User: The target is CoA pyrophosphatase from Psychroflexus.

Target sequence: MDFSLFKNLVAKIRKNPLPGRDAHAIMTHESRRKELLALNFTDLEAKLASVMVLVYPNQQGKACIALIRRNKYPGVHSNQIGLPGGAYEKTDVNEEFTALRETEEEIGVPSEKIEVIQALTPLYIPPSNFLVSPFLGCCNELPNFIPQVTEVEEILEISLADLLAEECIQFKEVSSAYIKKTKVKCFYLLDEIVWGATAMVLSELKAILKSEN

Starting minibinder: GILFEDLFEPLSGYIYDVVEEYADQDDDGDIDEILEEIIEVAEENGFDVDKFDEEDYEFIYNYAKRLYKALKKRR

Predicted starting complex, target first:
């Protein structure tokens, strides 16, 4: 997908209703479907966080999104692939500002270079008790990425064409301390397994872009 | 960010199902009974419950409580 084509869709993206939790459910375990579709997560007294789906042109003018591979921490983390983002801070004026601030901190893209297009459907992460507000944004030119080296091991530049292809939807084994050889439904992109909350957000973006083409 | 989360993905759905059953009752649920049933359902669905540590039980307990409160409120 050319970035110019993506930009031509922005007006429709702003107007059209979001696919919502149905899109999230496509990329989650079946056992969570009732939970995801029925529960009003604002009643859970959750901590707030925001993430950014940042769309930009690569050197060839193709639309890409920025994901991050986070650094390993002892005993807790795998090389899980996520979106730029983080926890709401009391000095943030709103959740959109949280997304912009964390994107600048983690991948070095100045907030003034980002046009926020749309608030996407919020999602809840039970283990951490976060309610996550995702935002779709864009840059008009290829960013000069500067990873925050204590938190970000690598920035991954994913083409929207690869995300929109059906071939990226796969079932892959992941290691779990509690269930060995668990398979998860994922987006398999750049030889990375993108699953869980990140895949839920990208599933909604995929649904938005497939409806608009 | 670092939003750690998803190793428990199927478990959160099982927790929801158990808590929903208790929240549909007129009487207040006993959290210890709810937790016992969650552990049983997790084991039936392939979890090695003997490997659950204190943080895992804290997650299960805290999420079950939040769900119970939320689902009772919606009745």
């Amino acid at each position: 997908m050319d970035f110019s084509l993506f930009k031509n869709l922005v007006a429709k993206i702003r107007k059209n209703p979001l696919p919502g939790r149905d899109a999230h459910a496509i990329m989650t375990h079946e056992s969570r479907r009732k939970e995801l579709l029925a529960l009003n997560f604002t009643d859970l007294e959750a901590k707030l966080a925001s993430v950014m789906v940042l769309v930009y042109p690569n050197q060839q003018g193709k639309a890409c999104i920025a994901l991050i591979r986070r650094n390993k921490y002892p005993g807790v983390h795998s090389n899980q692939i996520g979106l730029p983002g983080g926890a709401y801070e009391k000095t943030d004026v709103n959740e959109e500002f949280t997304a912009l601030r964390e994107t600048e901190e983690e991948i070095g893209v100045p907030s003034e270079k980002i046009e926020v297009i749309q608030a996407l459907t919020p999602l809840y992460i039970p283990p951490s008790n976060f309610l996550v507000s995702p935002f779709l944004g864009c840059c008009n030119e290829l960013p000069n990425f500067i990873p925050q080296v204590t938190e970000v091991e690598e920035i991954l530049e994913i083409s929207l064409a690869d995300l929109l292809a059906e071939e990226c939807i796969q079932f892959k084994e992941v290691s779990s301390a509690y269930i060995k050889k668990t398979k998860v439904k994922c987006f398999y992109l750049l030889d990375e397994i993108v699953w869980g909350a990140t895949a839920m957000v990208l599933s909604e973006l995929k649904a938005i872009l497939k409806s608009e083409n | 960010g670092i939003l750690f989360e998803d190793l428990f993905e199927p478990l959160s759905g099982y927790i929801y199902d158990v808590v929903e059953e208790y929240a549909d009752q007129d009487d207040d649920g006993d959290i210890d009974e709810i937790l016992e049933e969650i552990i049983e359902v997790a084991e039936e669905n392939g979890f090695d419950v003997d490997k659950f540590d204190e943080e895992d039980y804290e997650f299960i307990y805290n999420y079950a409580k939040r769900l119970y409160k939320a689902l009772k409120k919606r009745r």

All structures and binding outcomes here are computed predictions, not measurements.

What does F4I/E5K do in the binder's first helix?

Model: Binder Phe4 rests against target His77, while Glu5 grazes target Gln80 and Pro127. Predicted binding is essentially unchanged, so the starting design remains the baseline. Ile4 reaches target Ile125 and Ala197, and Lys5 meets Pro127, but binder Phe8 leaves that proline, possibly offsetting the gains.

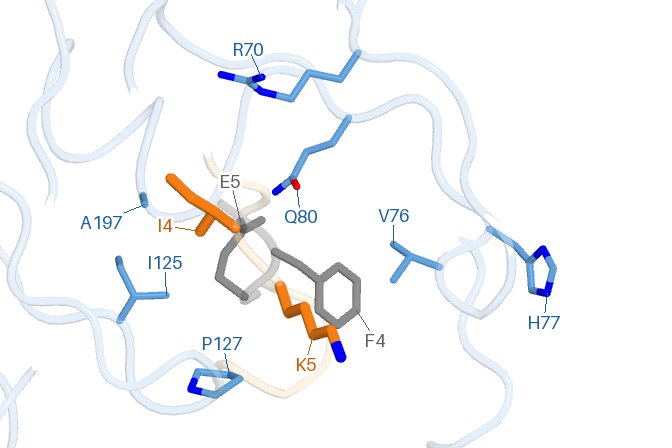
F4I/E5K, with old side chains gray, new ones orange, and target residues including His77, Ile125 and Pro127 blue. Throughout, dashed lines are the polar contacts of just the one model drawn; the text goes by what most predictions agree on, which may be fewer bonds.

User: What about P10S/G46N?

Model: Binder Pro10 contacts target His29 and Ser31; loop residue Gly46 has no steady partner. Expected affinity stays level, and the baseline stands. Ser10 keeps both contacts and Asn46 only brushes the target, suggesting that proline's ring is dispensable.

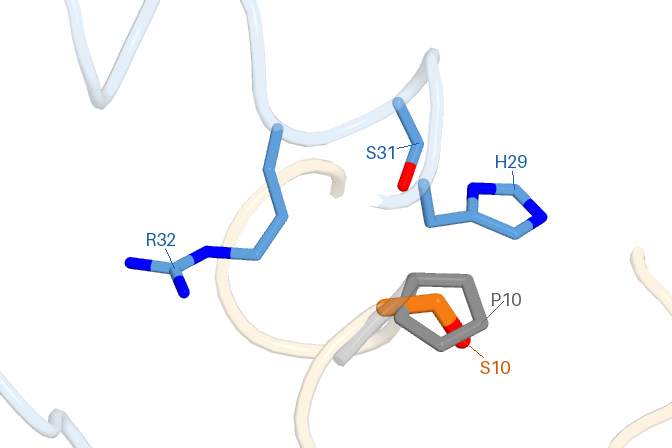
P10S beside target His29, Ser31 and Arg32.

User: And G1N/L3E/F4K, at the N-terminus?

Model: Binder Gly1 hydrogen-bonds to target Gly85 and Glu106, while Leu3 and Phe4 touch target Val132 and His77. This step is predicted to leave binding similar and is not kept. All three positions lose steady contact, so their original interactions probably contribute little.

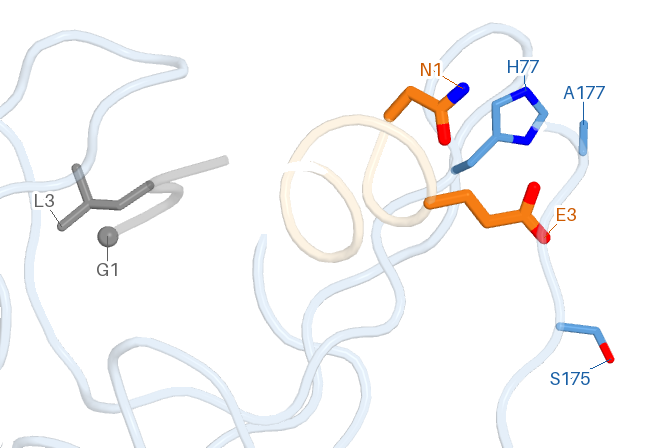
G1N/L3E near target His77, Ser175 and Ala177, with the old binder overlaid on the new pose.

User: How does F4L/G46V/A70K fare?

Model: Binder Phe4 touches target His77, Gly46 is free, and Ala70, in the third helix, meets target Asp43. The combination is predicted to impair binding and is dropped. Leu4 moves to target Val51 and Val132, Val46 engages Ile179 and Lys180, and Lys70 forms a salt bridge with Asp43. Binder Gly1 loses a hydrogen bond, but the contacts do not clearly explain the decline.

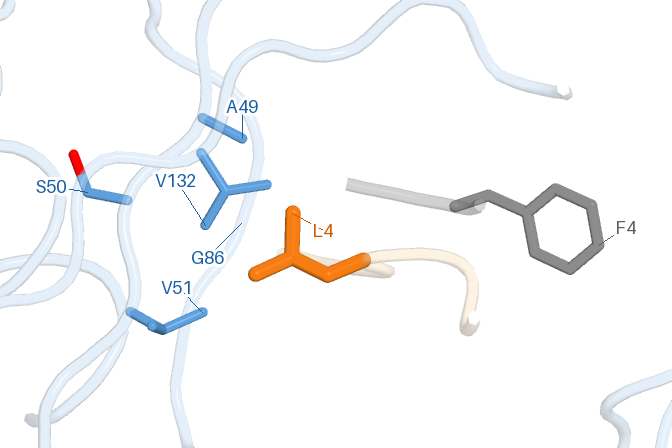
F4L near target Val51 and Val132, with the old binder overlaid.

User: What happens with E9Q/A70R/K73H?

Model: Binder Glu9 contacts target Thr28, His29 and Arg32; Ala70 and Lys73 both meet target Asp43. These mutations are expected to reduce affinity, so the baseline holds. Gln9 contacts target Arg32 and Gly196 without the hydrogen bond to His29. Arg70 stays on Asp43, but His73 loses lysine's salt bridge. Either loss could matter.

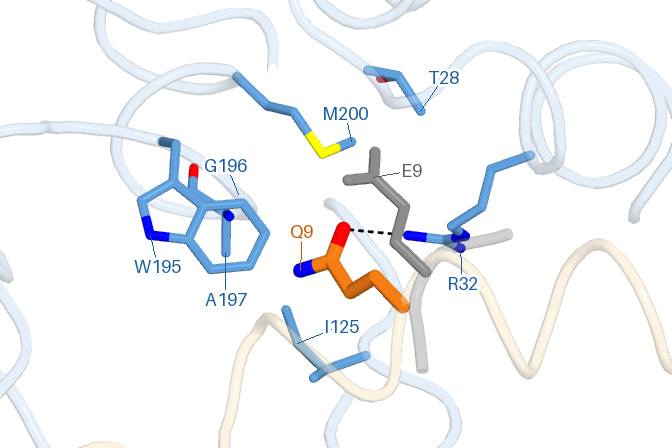
E9Q among target Thr28, Arg32 and Gly196.

User: And D6N/L7I/P10I, in the first helix?

Model: Binder Asp6 grazes target Trp195, Leu7 lies against it, and Pro10 contacts target His29 and Ser31. This step is predicted to improve binding and becomes the baseline. Ile10 adds target Trp195, Ile7 moves to Ile179, and Asn6 makes only glancing contact. Broader hydrophobic coverage may help, though no single mutation can be credited.

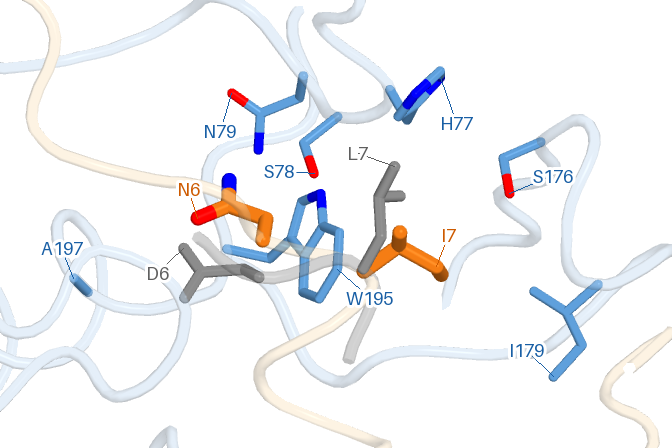
D6N/L7I near target Ser78, Ile179 and Trp195.

User: What does E9M/A70I do?

Model: Binder Glu9 now forms a salt bridge with target Arg32 and contacts Pro127 and Ala197; Ala70 touches target Asp43. The pair is expected to enhance affinity and is carried forward. Met9 nestles among target Arg32, Ile125, Pro127 and Ala197, while Ile70 stays on Asp43. Flexible methionine plausibly suits that largely nonpolar pocket better than a charge, although Ile70 may contribute.

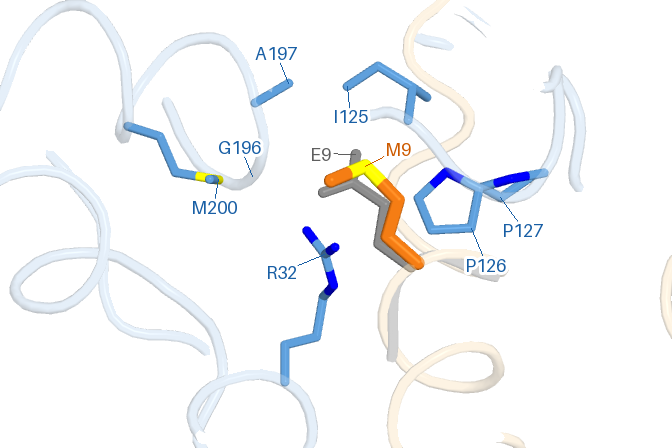
E9M among target Arg32, Ile125, Pro127 and Ala197.

User: How about E5D/S12L/Y14E?

Model: Binder Glu5 touches target His77 and Pro127, Ser12 hydrogen-bonds to Arg32 and Glu35, and Tyr14 leans on Ser31. The step is predicted to impair binding severely and is discarded. Asp5 bonds to target Gln80 and Ala197, but Leu12 cannot make serine's side-chain hydrogen bonds, and Glu14 hardly reaches the target. Those losses may outweigh the gains.

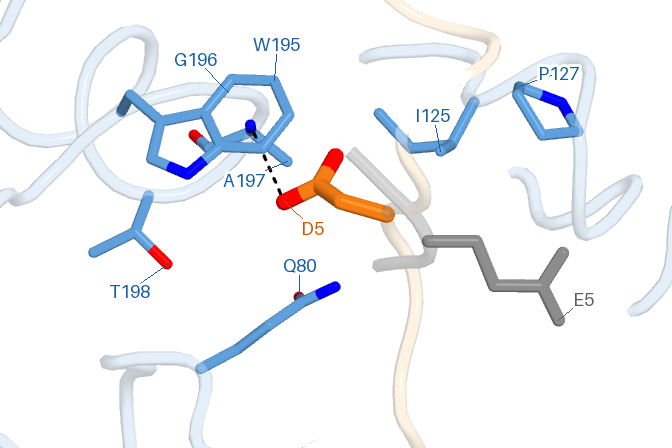
E5D near target Gln80, Pro127 and Ala197.

User: And G13A/E20R/F47S?

Model: Binder Gly13 skims the target helix around Arg32, Glu20 pairs with target Lys34, and loop residue Phe47 covers target Tyr178 and Ile179. These mutations are expected to reduce affinity sharply, leaving the baseline in place. Ala13 meets Arg32 and Arg20 pairs with target Glu35, while Ser47 largely lets go. Lost aromatic packing or crowding at position 13 could be responsible.

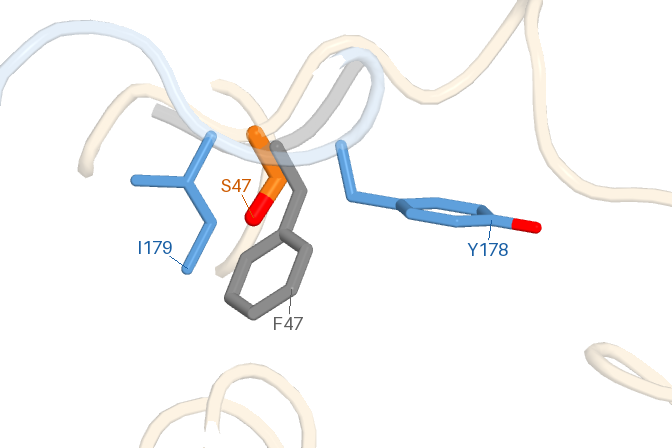
F47S beside target Tyr178 and Ile179.

User: What comes of I10L/D17Y/D48M?

Model: Binder Ile10 contacts target His29, Ser31 and Trp195, Asp17 pairs with Lys34, and Asp48 bonds backbone to backbone with Tyr178. Predicted binding hardly moves, so the baseline stays. Leu10 loses the Ser31 bond and Tyr17 disengages, perhaps balanced by Met48 lying along target Tyr178, Ile179 and Lys180.

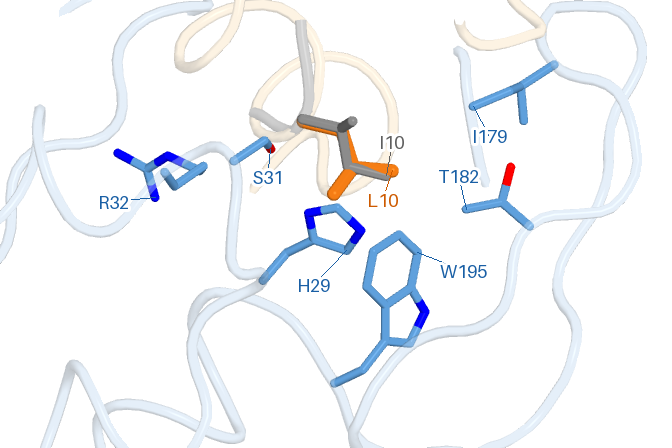
I10L near target His29, Ser31 and Trp195.

User: What about G1S/F4K/D56A?

Model: In this baseline, binder Gly1 bonds to target Glu106 and Glu151, Phe4 touches Ile125, Ala197 and Thr198, and Asp56, in the third helix, bonds to Tyr178. The step is predicted to improve binding and becomes the baseline. Lys4 and Ala56 both rest against target Tyr178, while Ser1 only skims Gln80. A rearranged N-terminus may help, but F4K also appeared in a neutral step, so any benefit from it may depend on context.

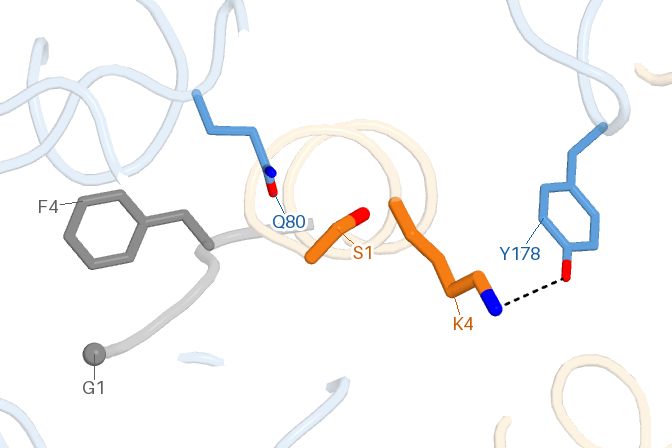
G1S/F4K near target Gln80 and Tyr178, with the old binder overlaid.

User: And I2L/F52L/D53Y?

Model: Binder Ile2 touches target Arg70 and Gln80; loop residues Phe52 and Asp53 contact target Tyr178. Expected affinity is about the same, and the mutations are not kept. Leu2 holds Gln80, while Leu52 and Tyr53 disengage. Binder Lys51 moves onto Tyr178, possibly compensating.

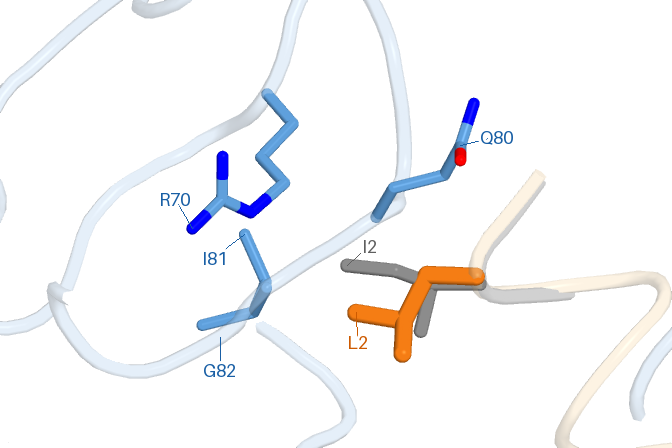
I2L beside target Arg70, Gln80 and Ile81.

User: How does G13H/F59M fare?

Model: Binder Gly13 lightly touches target Ser31, Arg32 and Glu35, while Phe59, in the third helix, spans target Pro126 and Pro127. The pair is predicted to impair binding greatly and is dropped. His13 gains contacts with Ser31 and Arg32, but Met59 loses Pro126. Aromatic rings stack well on prolines, so removing this one may be costly, as may bulk at position 13.

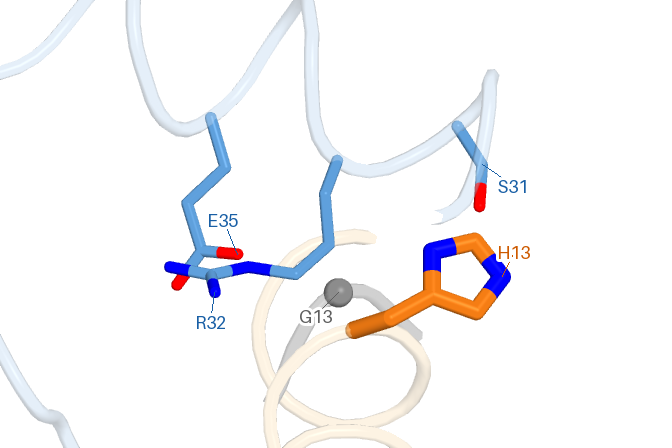
G13H against target Ser31, Arg32 and Glu35.

User: What does Y16E/F47S/R66H do?

Model: Binder Tyr16 lies across target Lys34, Glu35 and Leu39, Phe47 covers Tyr178 and Ile179, and Arg66 makes only faint contact. This step is expected to reduce affinity substantially, so the baseline holds. The binder shifts, Glu16 pairs with target Arg32, and Ser47 and His66 scarcely engage. Removing two aromatic side chains is a likely cause, though neither is tested alone.

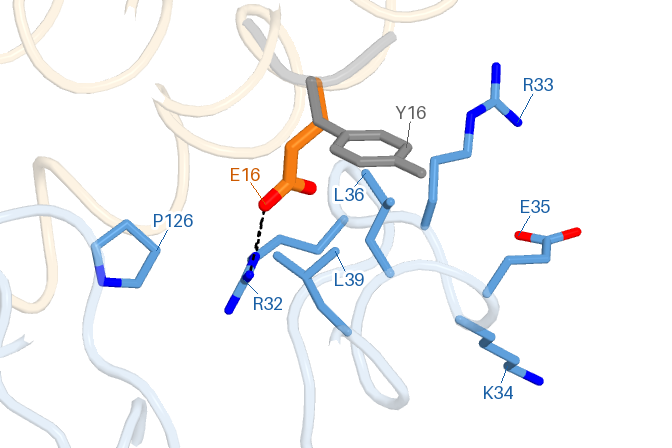
Y16E near target Arg32, Lys34, Glu35 and Leu39.

User: And L3K/D53N/I70F?

Model: Binder Leu3 brushes target Gln80, Ser175 and Trp195, Asp53 bonds to Tyr178, and Ile70 meets Asp43. Together the mutations are predicted to impair binding and are set aside. Lys3 stays peripheral, Asn53 keeps its bond, and Phe70 adds target Leu44. The cost may lie elsewhere, since binder Asn6 and Met9 lose hydrogen bonds.

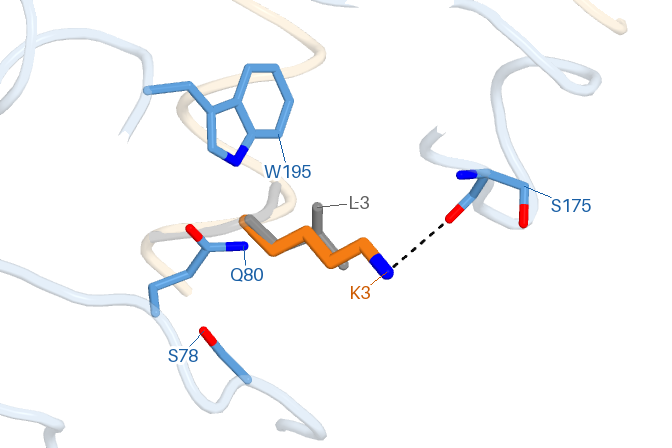
L3K near target Ser78, Gln80 and Trp195.

User: What happens with K4I/F59Y?

Model: Binder Lys4 rests on target Tyr178, and Phe59 on Pro126 and Pro127. The pair is expected to reduce affinity and is not adopted. Ile4 turns to target Gln80 and Ile125, while Tyr59 keeps both prolines. Leaving Tyr178 or accommodating the added hydroxyl might be unfavorable.

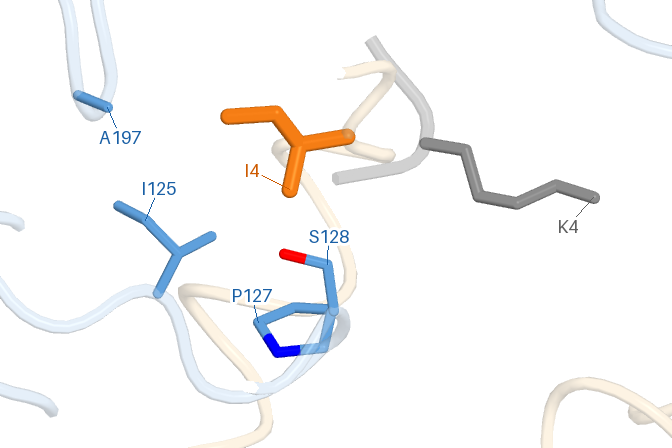
K4I near target Ile125 and Pro127, with the old binder overlaid.

User: How about M9W/D48L/R74L?

Model: Binder Met9 occupies the pocket by target Ile125, while Asp48 and Arg74 bond to the backbones of target Tyr178 and Ala38. This step is predicted to impair binding, and the baseline stands. Trp9 adds target Gly196 and Met200 and Leu48 gains packing, but Leu74 loses contact and the binder shifts. Tryptophan may be too bulky, or the lost hydrogen bond may matter.

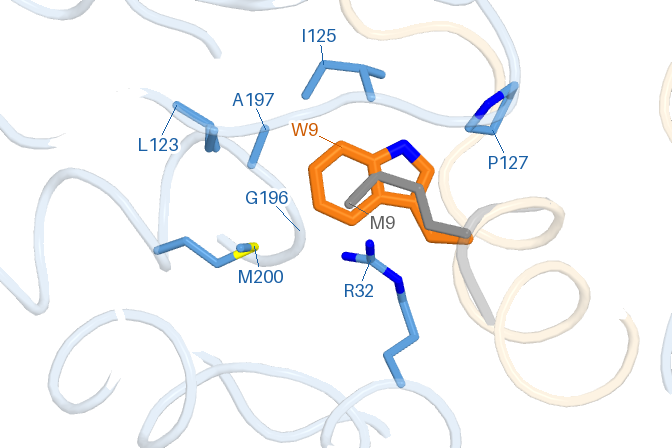
M9W among target Arg32, Ile125, Gly196 and Met200.

User: Which design is best overall, and what does this target want?

Model: The baseline carrying G1S/F4K/D6N/L7I/E9M/P10I/D56A/A70I leads, and these mutations are predicted to improve binding greatly over the start.

Final sequence: SILKENIFMILSGYIYDVVEEYADQDDDGDIDEILEEIIEVAEENGFDVDKFDEEAYEFIYNYAKRLYKILKKRR

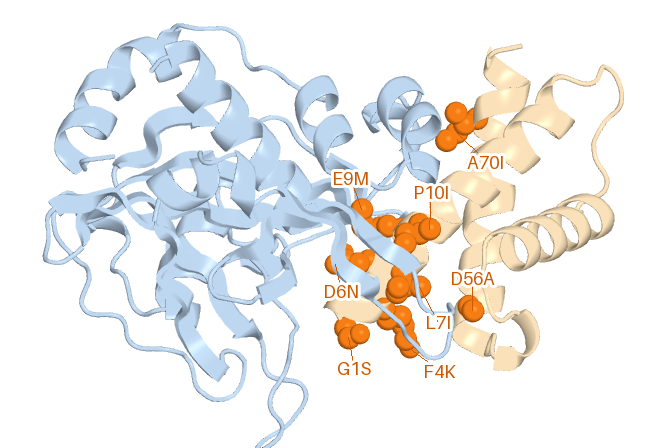
The final complex, with the target pale blue, the binder pale orange and mutated side chains as orange spheres.

The predictions favor medium-sized hydrophobic side chains on the binder's first helix: Met9 among target Ile125, Pro127 and Ala197, and Ile7 and Ile10 around target Trp195. They also favor Lys4 and Ala56 beside target Tyr178, and Ile70 by target Asp43. Because the mutations come in groups, each preference is an inference.

The favored designs retain three aromatic anchors: binder Tyr16 on target Lys34 and Glu35, Phe47 on Tyr178 and Ile179, and Phe59 on Pro126 and Pro127. They also keep a small hydrogen-bonding residue at binder position 12 and glycine at 13. The predictions argue against replacing those aromatics, enlarging positions 12 or 13, or placing tryptophan at 9 or a positive charge at 70, even when new contacts appear.